# Variants of a minibinder against TraM

The target is the transcriptional repressor TraM from Alphaproteobacteria.

Target sequence: MPDIRSLELKPDCSKHAIETILAELEQDELERLAIDIIREQRCRLAKAQELYELLGALEQGSGEDFLVDQRRHEYRLALVMMKAYHPIAATVINKLGYMPPLPEDMIRQ

Starting binder sequence: GKELIEIFMKVGVSKEQAERFLKIAQKNPKNSKDAMMQIVDYAIIVAGQYNDEKQMFKLRKLLEELKEKVKNTEELIDKIKDYLREVMQ

Predicted structure:
């Protein structure tokens, strides 16, 4: 029988799997993927921060109803997703070798 | 330059990643606005692996302010250094 302790999920395994996928991409493909991942990471960081600030205001107003519970759940989800995307984005940028310019940033002079 | 690397390492960024940040800053000094945003995005992403979410929220607020006020790469680096020193103290 397989040893269940040897089957435990380890965070380092996820990084290796991502790096294996990235190794097959050409530079242009890798840059496009990196831009999309960075956009997603920006979005999730912004959402987590907005919910963090909203919860701070609601808890000061003594909001004891289901709305506070719903916002807390949304914040926890946003936080988990934000924390998951940071190492993904870092891994892709390390493989790419530079921080790619995002088109929306280039509009500002 | 070595001062910024030490600061990043104190927040949990590897020396290799901090050196890559410095290379990015040195390679694009004249494309000021886009390069500054790339530098800040890189610092946030790399530092976020090693810091709690409240530090990430503070860094994001710094980024939003810098989009409107900072005019060159030297000023950006100085403001990032000041922020990180404050967090580490």
């Amino acid at each position: 029988m397989p040893d269940i302790r040897s089957l435990e999920l380890k965070p380092d395994c996820s990084k290796h799997a991502i790096e294996t996928i990235l190794a097959e991409l050409e530079q242009d493909e890798l840059e496009r993927l990196a831009i999309d991942i960075i956009r997603e990471q920006r979005c999730r960081l912004a959402k987590a921060q907005e919910l963090y600030e909203l919860l701070g205001a609601l808890e000061q107003g003594s909001g004891e109803d289901f709305l506070v519970d719903q916002r807390r759940h949304e914040y926890r989800l946003a936080l988990v997703m934000m924390k998951a995307y940071h190492p993904i984005a870092a891994t892709v940028i390390n493989k790419l070798g530079y921080m790619p310019p995002l088109p929306e940033d280039m509009i500002r002079q | 330059g070595k001062e910024l690397i030490e600061i990043f390492m104190k927040v949990g960024v590897s020396k290799e990643q901090a050196e890559r940040f410095l290379k990015i800053a040195q390679k694009n000094p004249k494309n000021s606005k886009d390069a500054m945003m790339q530098i800040v995005d890189y610092a946030i992403i790399v530092a976020g692996q090693y810091n709690d979410e409240k530090q990430m929220f503070k860094l994001r607020k710094l980024l939003e302010e810098l989009k409107e006020k900072v005019k060159n790469t030297e000023e950006l680096i100085d403001k990032i250094k000041d922020y990180l020193r404050e967090v580490m103290q």

All structures and outcomes here are computed predictions, unconfirmed by experiment.

## Helices 3 and 4 and the loops

Q: In the first step, binder Q49 (helix 3) touches target P87 and A90, while F57 (helix 4) lies against target L45, A48, Q49, Y52 and Y75. In your view, is Q49I with F57Y a gain or a loss?

A: Seemingly a loss in predicted binding, so the parent sequence stays. The binder cannot be placed reliably, leaving no contacts to explain why.

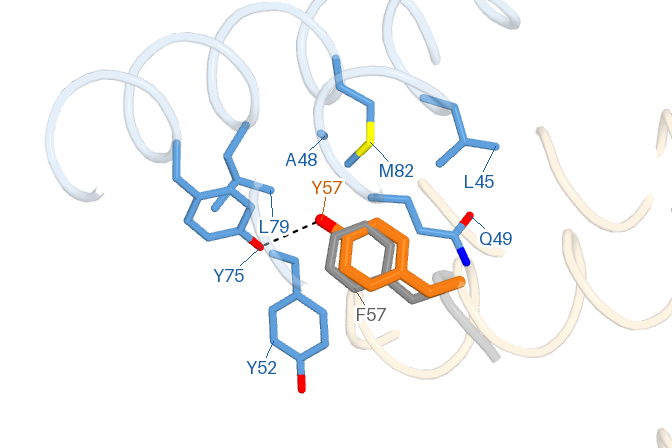
F57Y near target L45 and Y52, with the old side chain gray, the new orange and target residues blue. Each close-up shows one of several predicted models, with close polar atoms joined by dashes; the description keeps to bonds found in a majority of the models.

Q: Binder N28 (loop) has no stable target contact, and M56 (helix 4) grazes target H86. Would N28L with M56V be a gain or a loss?

A: A predicted gain, and this becomes the parent sequence. V56 meets target L45, L28 stays uninvolved, and binder I24 reaches target G97. Better nonpolar packing may help, though neither change is isolated.

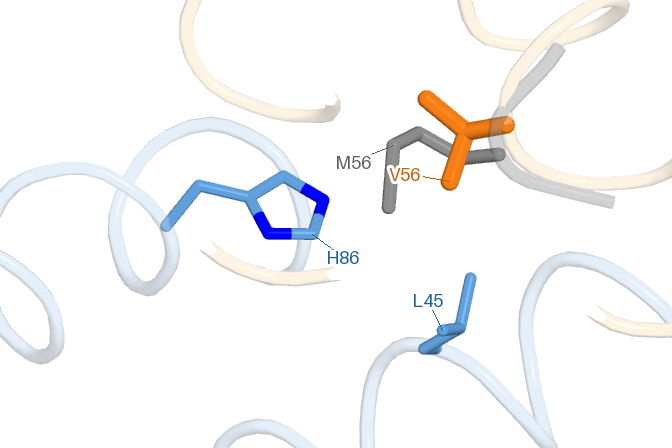
M56V with target L45 and H86.

Q: Binder D34 (helix 3) brushes target D105 and M106. Does D34V weaken binding, as my colleague thinks?

A: No, predicted binding is far stronger, and V34 is kept. It rests against target P101, M106 and Q109. Valine probably suits this largely nonpolar patch while removing a negative charge near target D105.

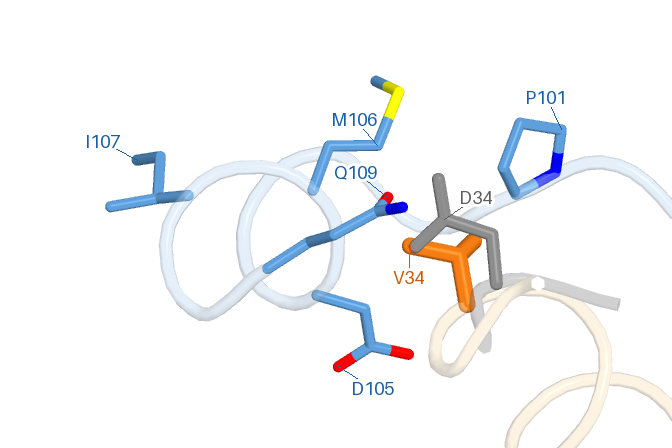
D34V with target P101, D105, M106 and Q109.

Q: Binder Q38 (helix 3) lies along target M99, P100 and P101, hydrogen-bonding to the M99 backbone. Binder Q49 touches target H86 and P87. How would you judge Q38E with Q49N?

A: A predicted loss. The binder shifts, with E38 salt-bridging target K83 and N49 touching target P87 and A90. Glutamate cannot donate a hydrogen bond as glutamine can, which may release the original pose.

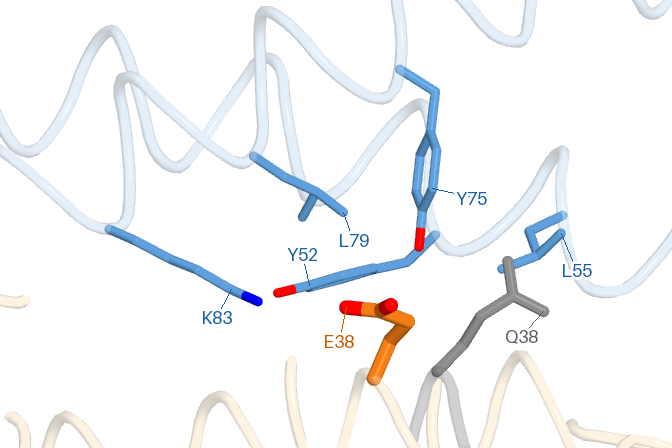
Q38E near target L79 and K83, with the old binder laid onto the new pose.

Q: Binder Y42 (helix 3) covers target I93 and M99. Would Y42V help or hurt?

A: It hurts predicted binding greatly. V42 retains only target M99, and binder I24 loses target G97 and Y98. Valine is probably too short to span this hydrophobic surface.

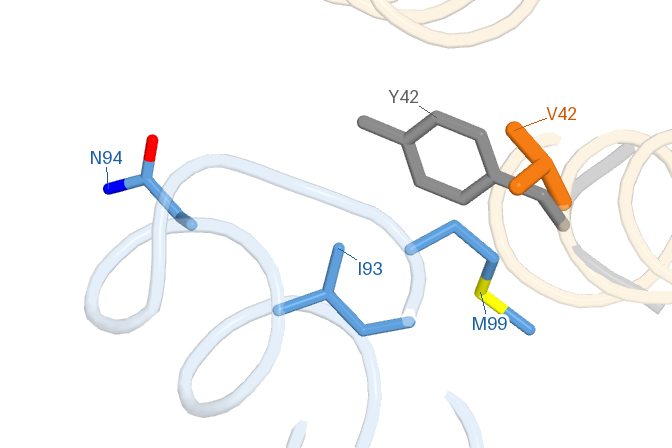
Y42V with target I93, N94 and M99.

Q: Binder D41 (helix 3) touches target I38 and salt-bridges R42, close to the like-charged D105. Binder D52 (loop) grazes target K83. Is it true that D41Q with D52Y binds more poorly?

A: Yes, far more poorly in the prediction. Binder Q41 hydrogen-bonds to target Q41 and R42, while Y52 finds no lasting partner. Losing the salt bridge may matter, but the loop change could also be responsible.

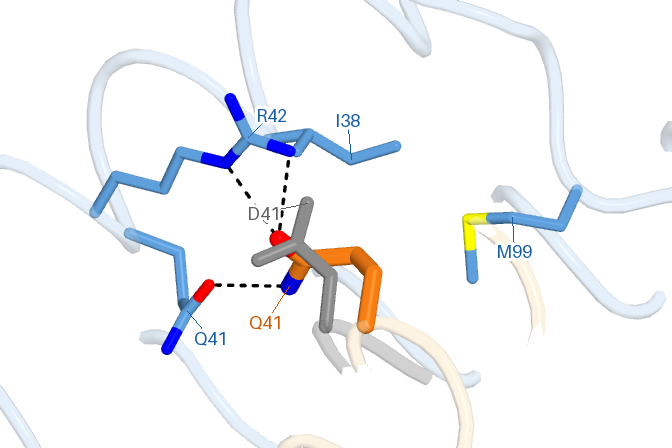
D41Q with target I38, Q41, R42 and M99.

## Across helices 2, 3 and 4

Q: Binder I24 (helix 2) contacts target G97, Y98 and M99, and V34 contacts target P101, M106 and Q109. Do you see I24Y with V34Y as a gain or a loss?

A: A large predicted loss. Y24 hydrogen-bonds to the target M99 backbone and Y34 touches target P101, D105 and M106, but binder Q38 and Y42 lose packing. The larger rings may displace their neighbors.

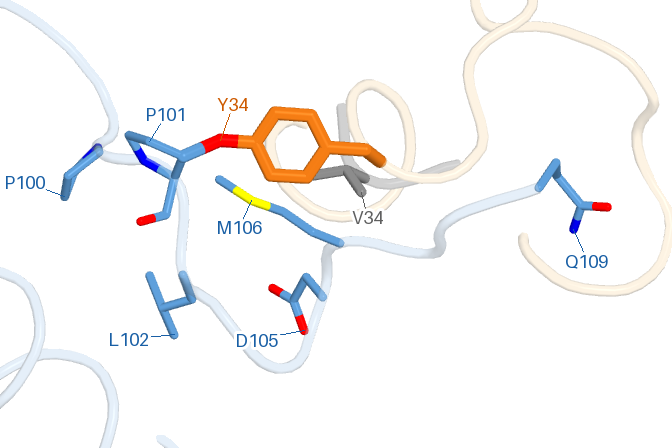
V34Y with target P101, D105 and M106.

Q: Binder F57 sits among target L45, A48, Q49, Y52 and M82. Binder R60 (helix 4) touches target L45 and A46 and hydrogen-bonds to target Q49. Would F57L with R60E be a gain or a loss?

A: A computed loss. L57 gives up target L45 and M82, and E60 keeps only L45. Thinner coverage of this patch is a plausible cause.

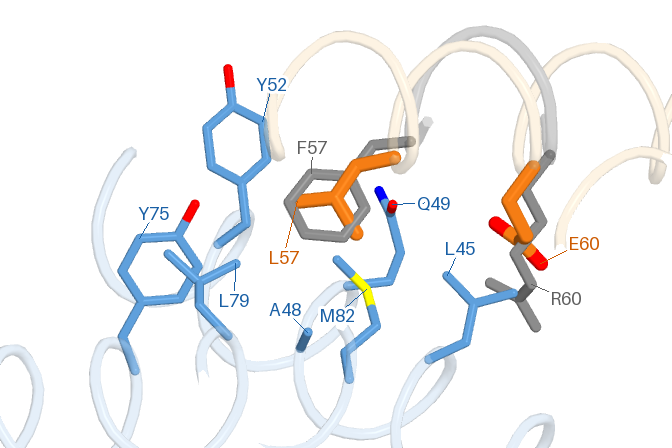
F57L and R60E with target L45, Q49, Y52 and M82.

Q: Binder R20 (helix 2) leans on target N94. My colleague expects R20K to weaken binding; do you agree?

A: No, predicted binding is comparable, and a tie leaves the parent sequence unchanged. K20 also reaches target N94, so either long, positive side chain seems adequate.

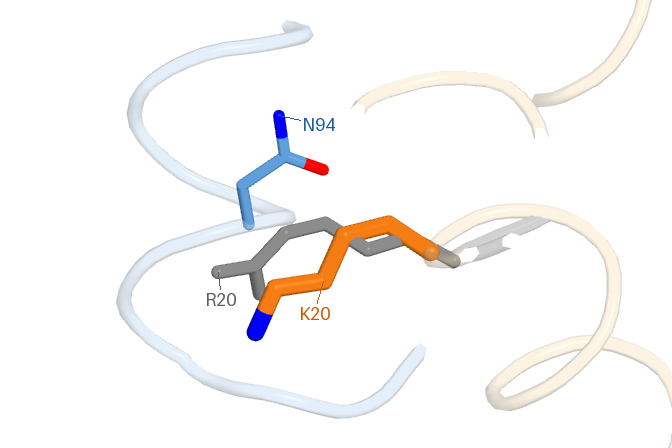
R20K with target N94.

Q: On binder helix 3, G48 skims target H86, and Q49 rests on target H86 and P87. What is your view of G48S with Q49M?

A: A large loss is predicted. S48 hydrogen-bonds to target H86, but M49 leaves H86 and P87 for A90. The new bond apparently cannot offset the altered packing.

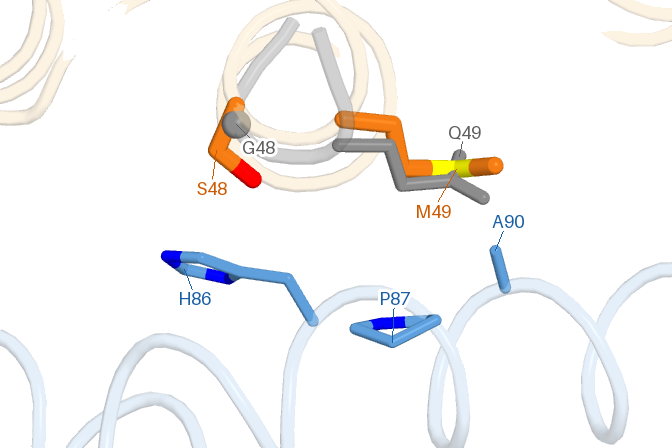
G48S and Q49M with target H86, P87 and A90.

Q: Binder M37 (helix 3) touches target D105, and D41 pairs with target R42. Would M37Q with D41T be a gain or a loss?

A: Neither, as modelled. Q37 still meets target D105, while T41 hydrogen-bonds to target R42 and touches M99. These contacts, with less repulsion from D105, may compensate for the salt bridge.

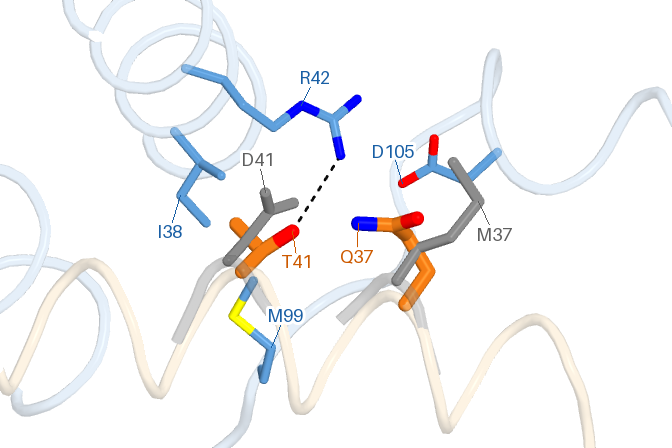
M37Q and D41T with target R42, M99 and D105.

Q: Binder K61 (helix 4) has a salt bridge to target E53. Is it true that K61I binds more poorly than the parent sequence?

A: No, computed binding is similar. I61 settles against target Q49, so the salt bridge is probably worth little or is offset by this packing.

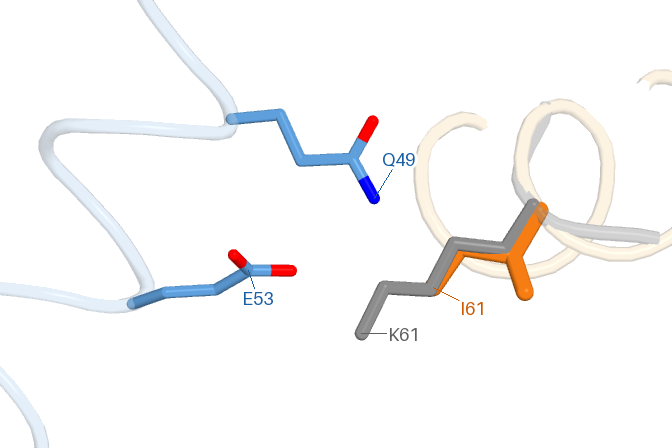
K61I with target Q49 and E53.

## The loop at position 51 and the surrounding helices

Q: Binder N51 (loop) only brushes target K83, and binder Y83 (helix 5) has no consistent target contact. Would you call N51L with Y83V a gain or a loss?

A: A predicted gain, and both changes enter the parent sequence. L51 makes a backbone hydrogen bond with target K83, binder I45 reaches target I93, and V83 stays uninvolved. The benefit may be indirect, through how the binder sits.

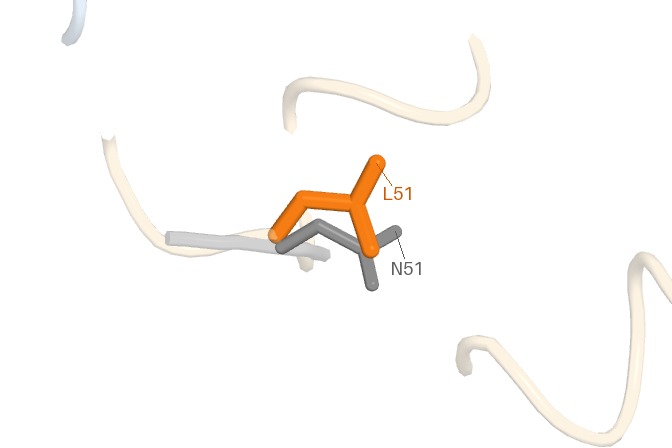
N51L, with no target residue close enough to draw.

Q: Binder F57 nestles among target L45, A48, Q49, Y52, Y75 and M82. Would F57N help or hurt?

A: It hurts predicted binding. N57 merely grazes target L45 and Q49, and binder K54 and V56 lose contacts too. A small polar amide probably cannot fill this mostly hydrophobic site.

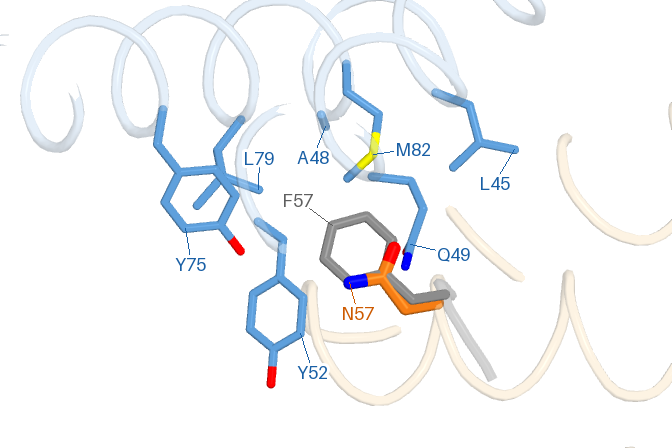
F57N with target L45, Q49, Y52, Y75 and M82.

Q: Binder M37 touches target D105, and Q38 hydrogen-bonds to the target M99 backbone. Does M37T with Q38F weaken binding, as my colleague suspects?

A: Yes, predicted binding is far weaker. F38 still covers target M99, P100 and P101 but lacks the hydrogen bond, and T37 scarcely reaches the target. As with Q38E, the missing bond is a likely factor, though neither step isolates it.

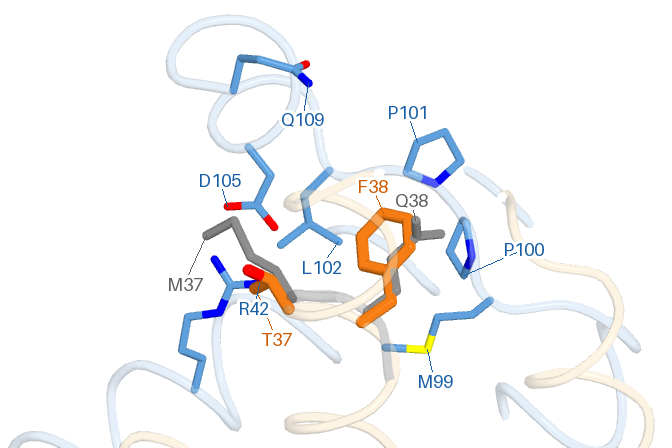
M37T and Q38F with target M99, P100, P101 and D105.

Q: Binder I45 (helix 3) contacts target Q41, A89, A90 and I93, and L51 has its backbone bond with target K83. In your view, is I45V with L51D a gain or a loss?

A: A large computed loss, although D51 salt-bridges target K83. V45 keeps only target A89 and A90, and binder Q49 leaves target H86 and P87. The lost packing probably outweighs the added charge pairing.

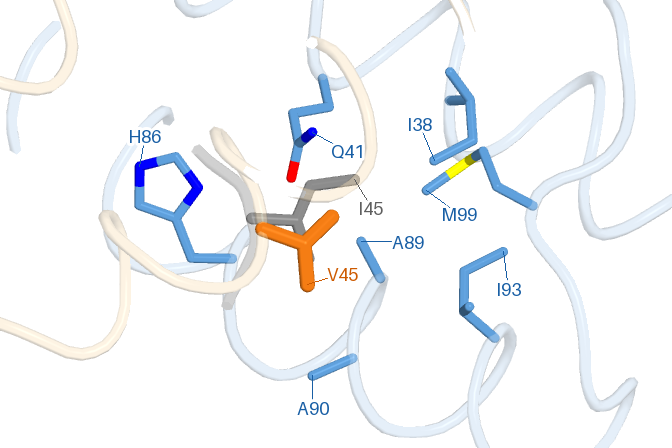
I45V with target Q41, A89, A90 and I93.

## Helix 4 around position 60

Q: Binder F57 and R60 both touch target L45 and hydrogen-bond with target Q49, F57 through a backbone bond. Would F57L with R60Y be a gain or a loss?

A: Neither, by prediction. L57 touches target A48, Q49 and Y52, while Y60 covers target L45 and Q49. Set beside the earlier F57L step, this suggests that tyrosine compensates for leucine or that glutamate caused that loss.

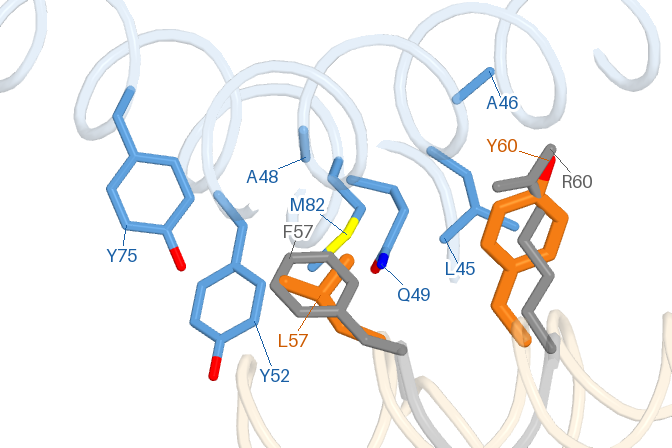
F57L and R60Y with target L45, A48, Q49 and Y52.

Q: On binder helix 4, E53 touches target L79, and R60 engages target L45, A46 and Q49. Is it true that E53R with R60A binds more poorly?

A: No, modelled binding is comparable. R53 keeps target L79 and hydrogen-bonds to Y75, while A60 hardly reaches the target. Either R60 contributes little or R53 makes up for it.

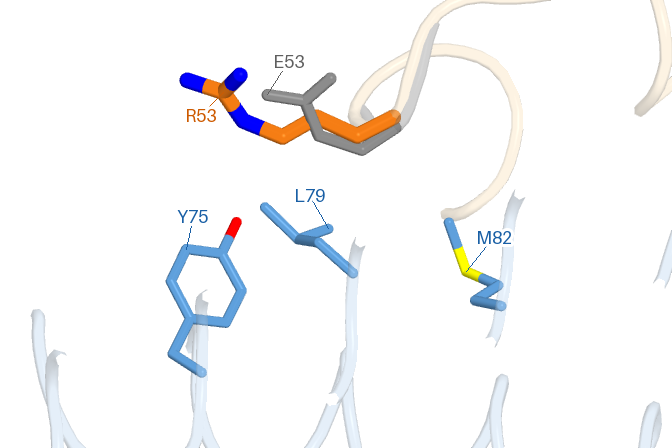
E53R with target Y75, L79 and M82.

Q: Binder R60 lies on target L45 and A46 and hydrogen-bonds to target Q49. How would you judge R60K alone?

A: Seemingly a wash in predicted binding. K60 keeps only target L45, suggesting that arginine's hydrogen bond is dispensable.

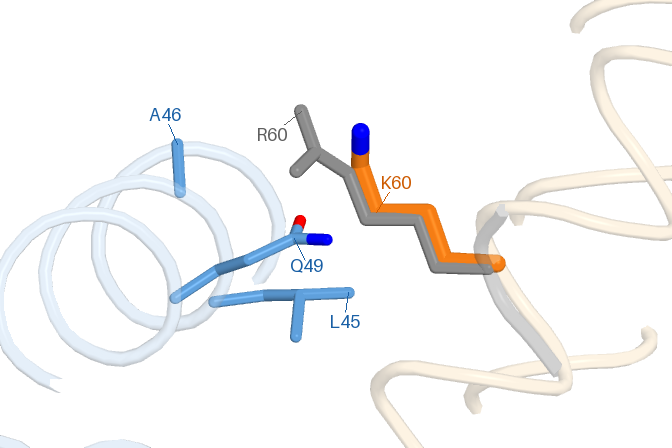
R60K with target L45, A46 and Q49.

## The whole interface

The best design carries N28L, D34V, N51L, M56V and Y83V. Its interface is confidently modelled, and its predicted binding is far better than the start's.

Final sequence: GKELIEIFMKVGVSKEQAERFLKIAQKLPKNSKVAMMQIVDYAIIVAGQYLDEKQVFKLRKLLEELKEKVKNTEELIDKIKDVLREVMQ

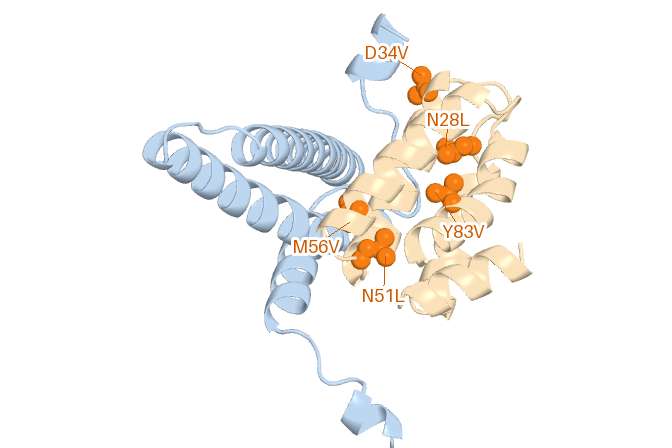
The final complex, with the target pale blue, the binder pale orange and side chains that differ from the start as orange spheres.

The predictions most clearly favor a compact nonpolar residue at binder position 34, tyrosine at 42 over target I93 and M99, and a large hydrophobic residue at 57 beside target Y52. Paired changes give less certain support to binder I24, Q38 with its bond to the target backbone, I45, G48, Q49, L51 and V56. Binder positions 20, 60 and 61 appear more tolerant, and position 41 can exchange its salt bridge for threonine's hydrogen bond, at least alongside M37Q.

The predictions disfavor aspartate at 34, valine at 42, a small polar residue at 57, and bulky rings at 24 and 34 together. They also caution against new salt bridges to target K83 that come at the cost of helix 3 packing.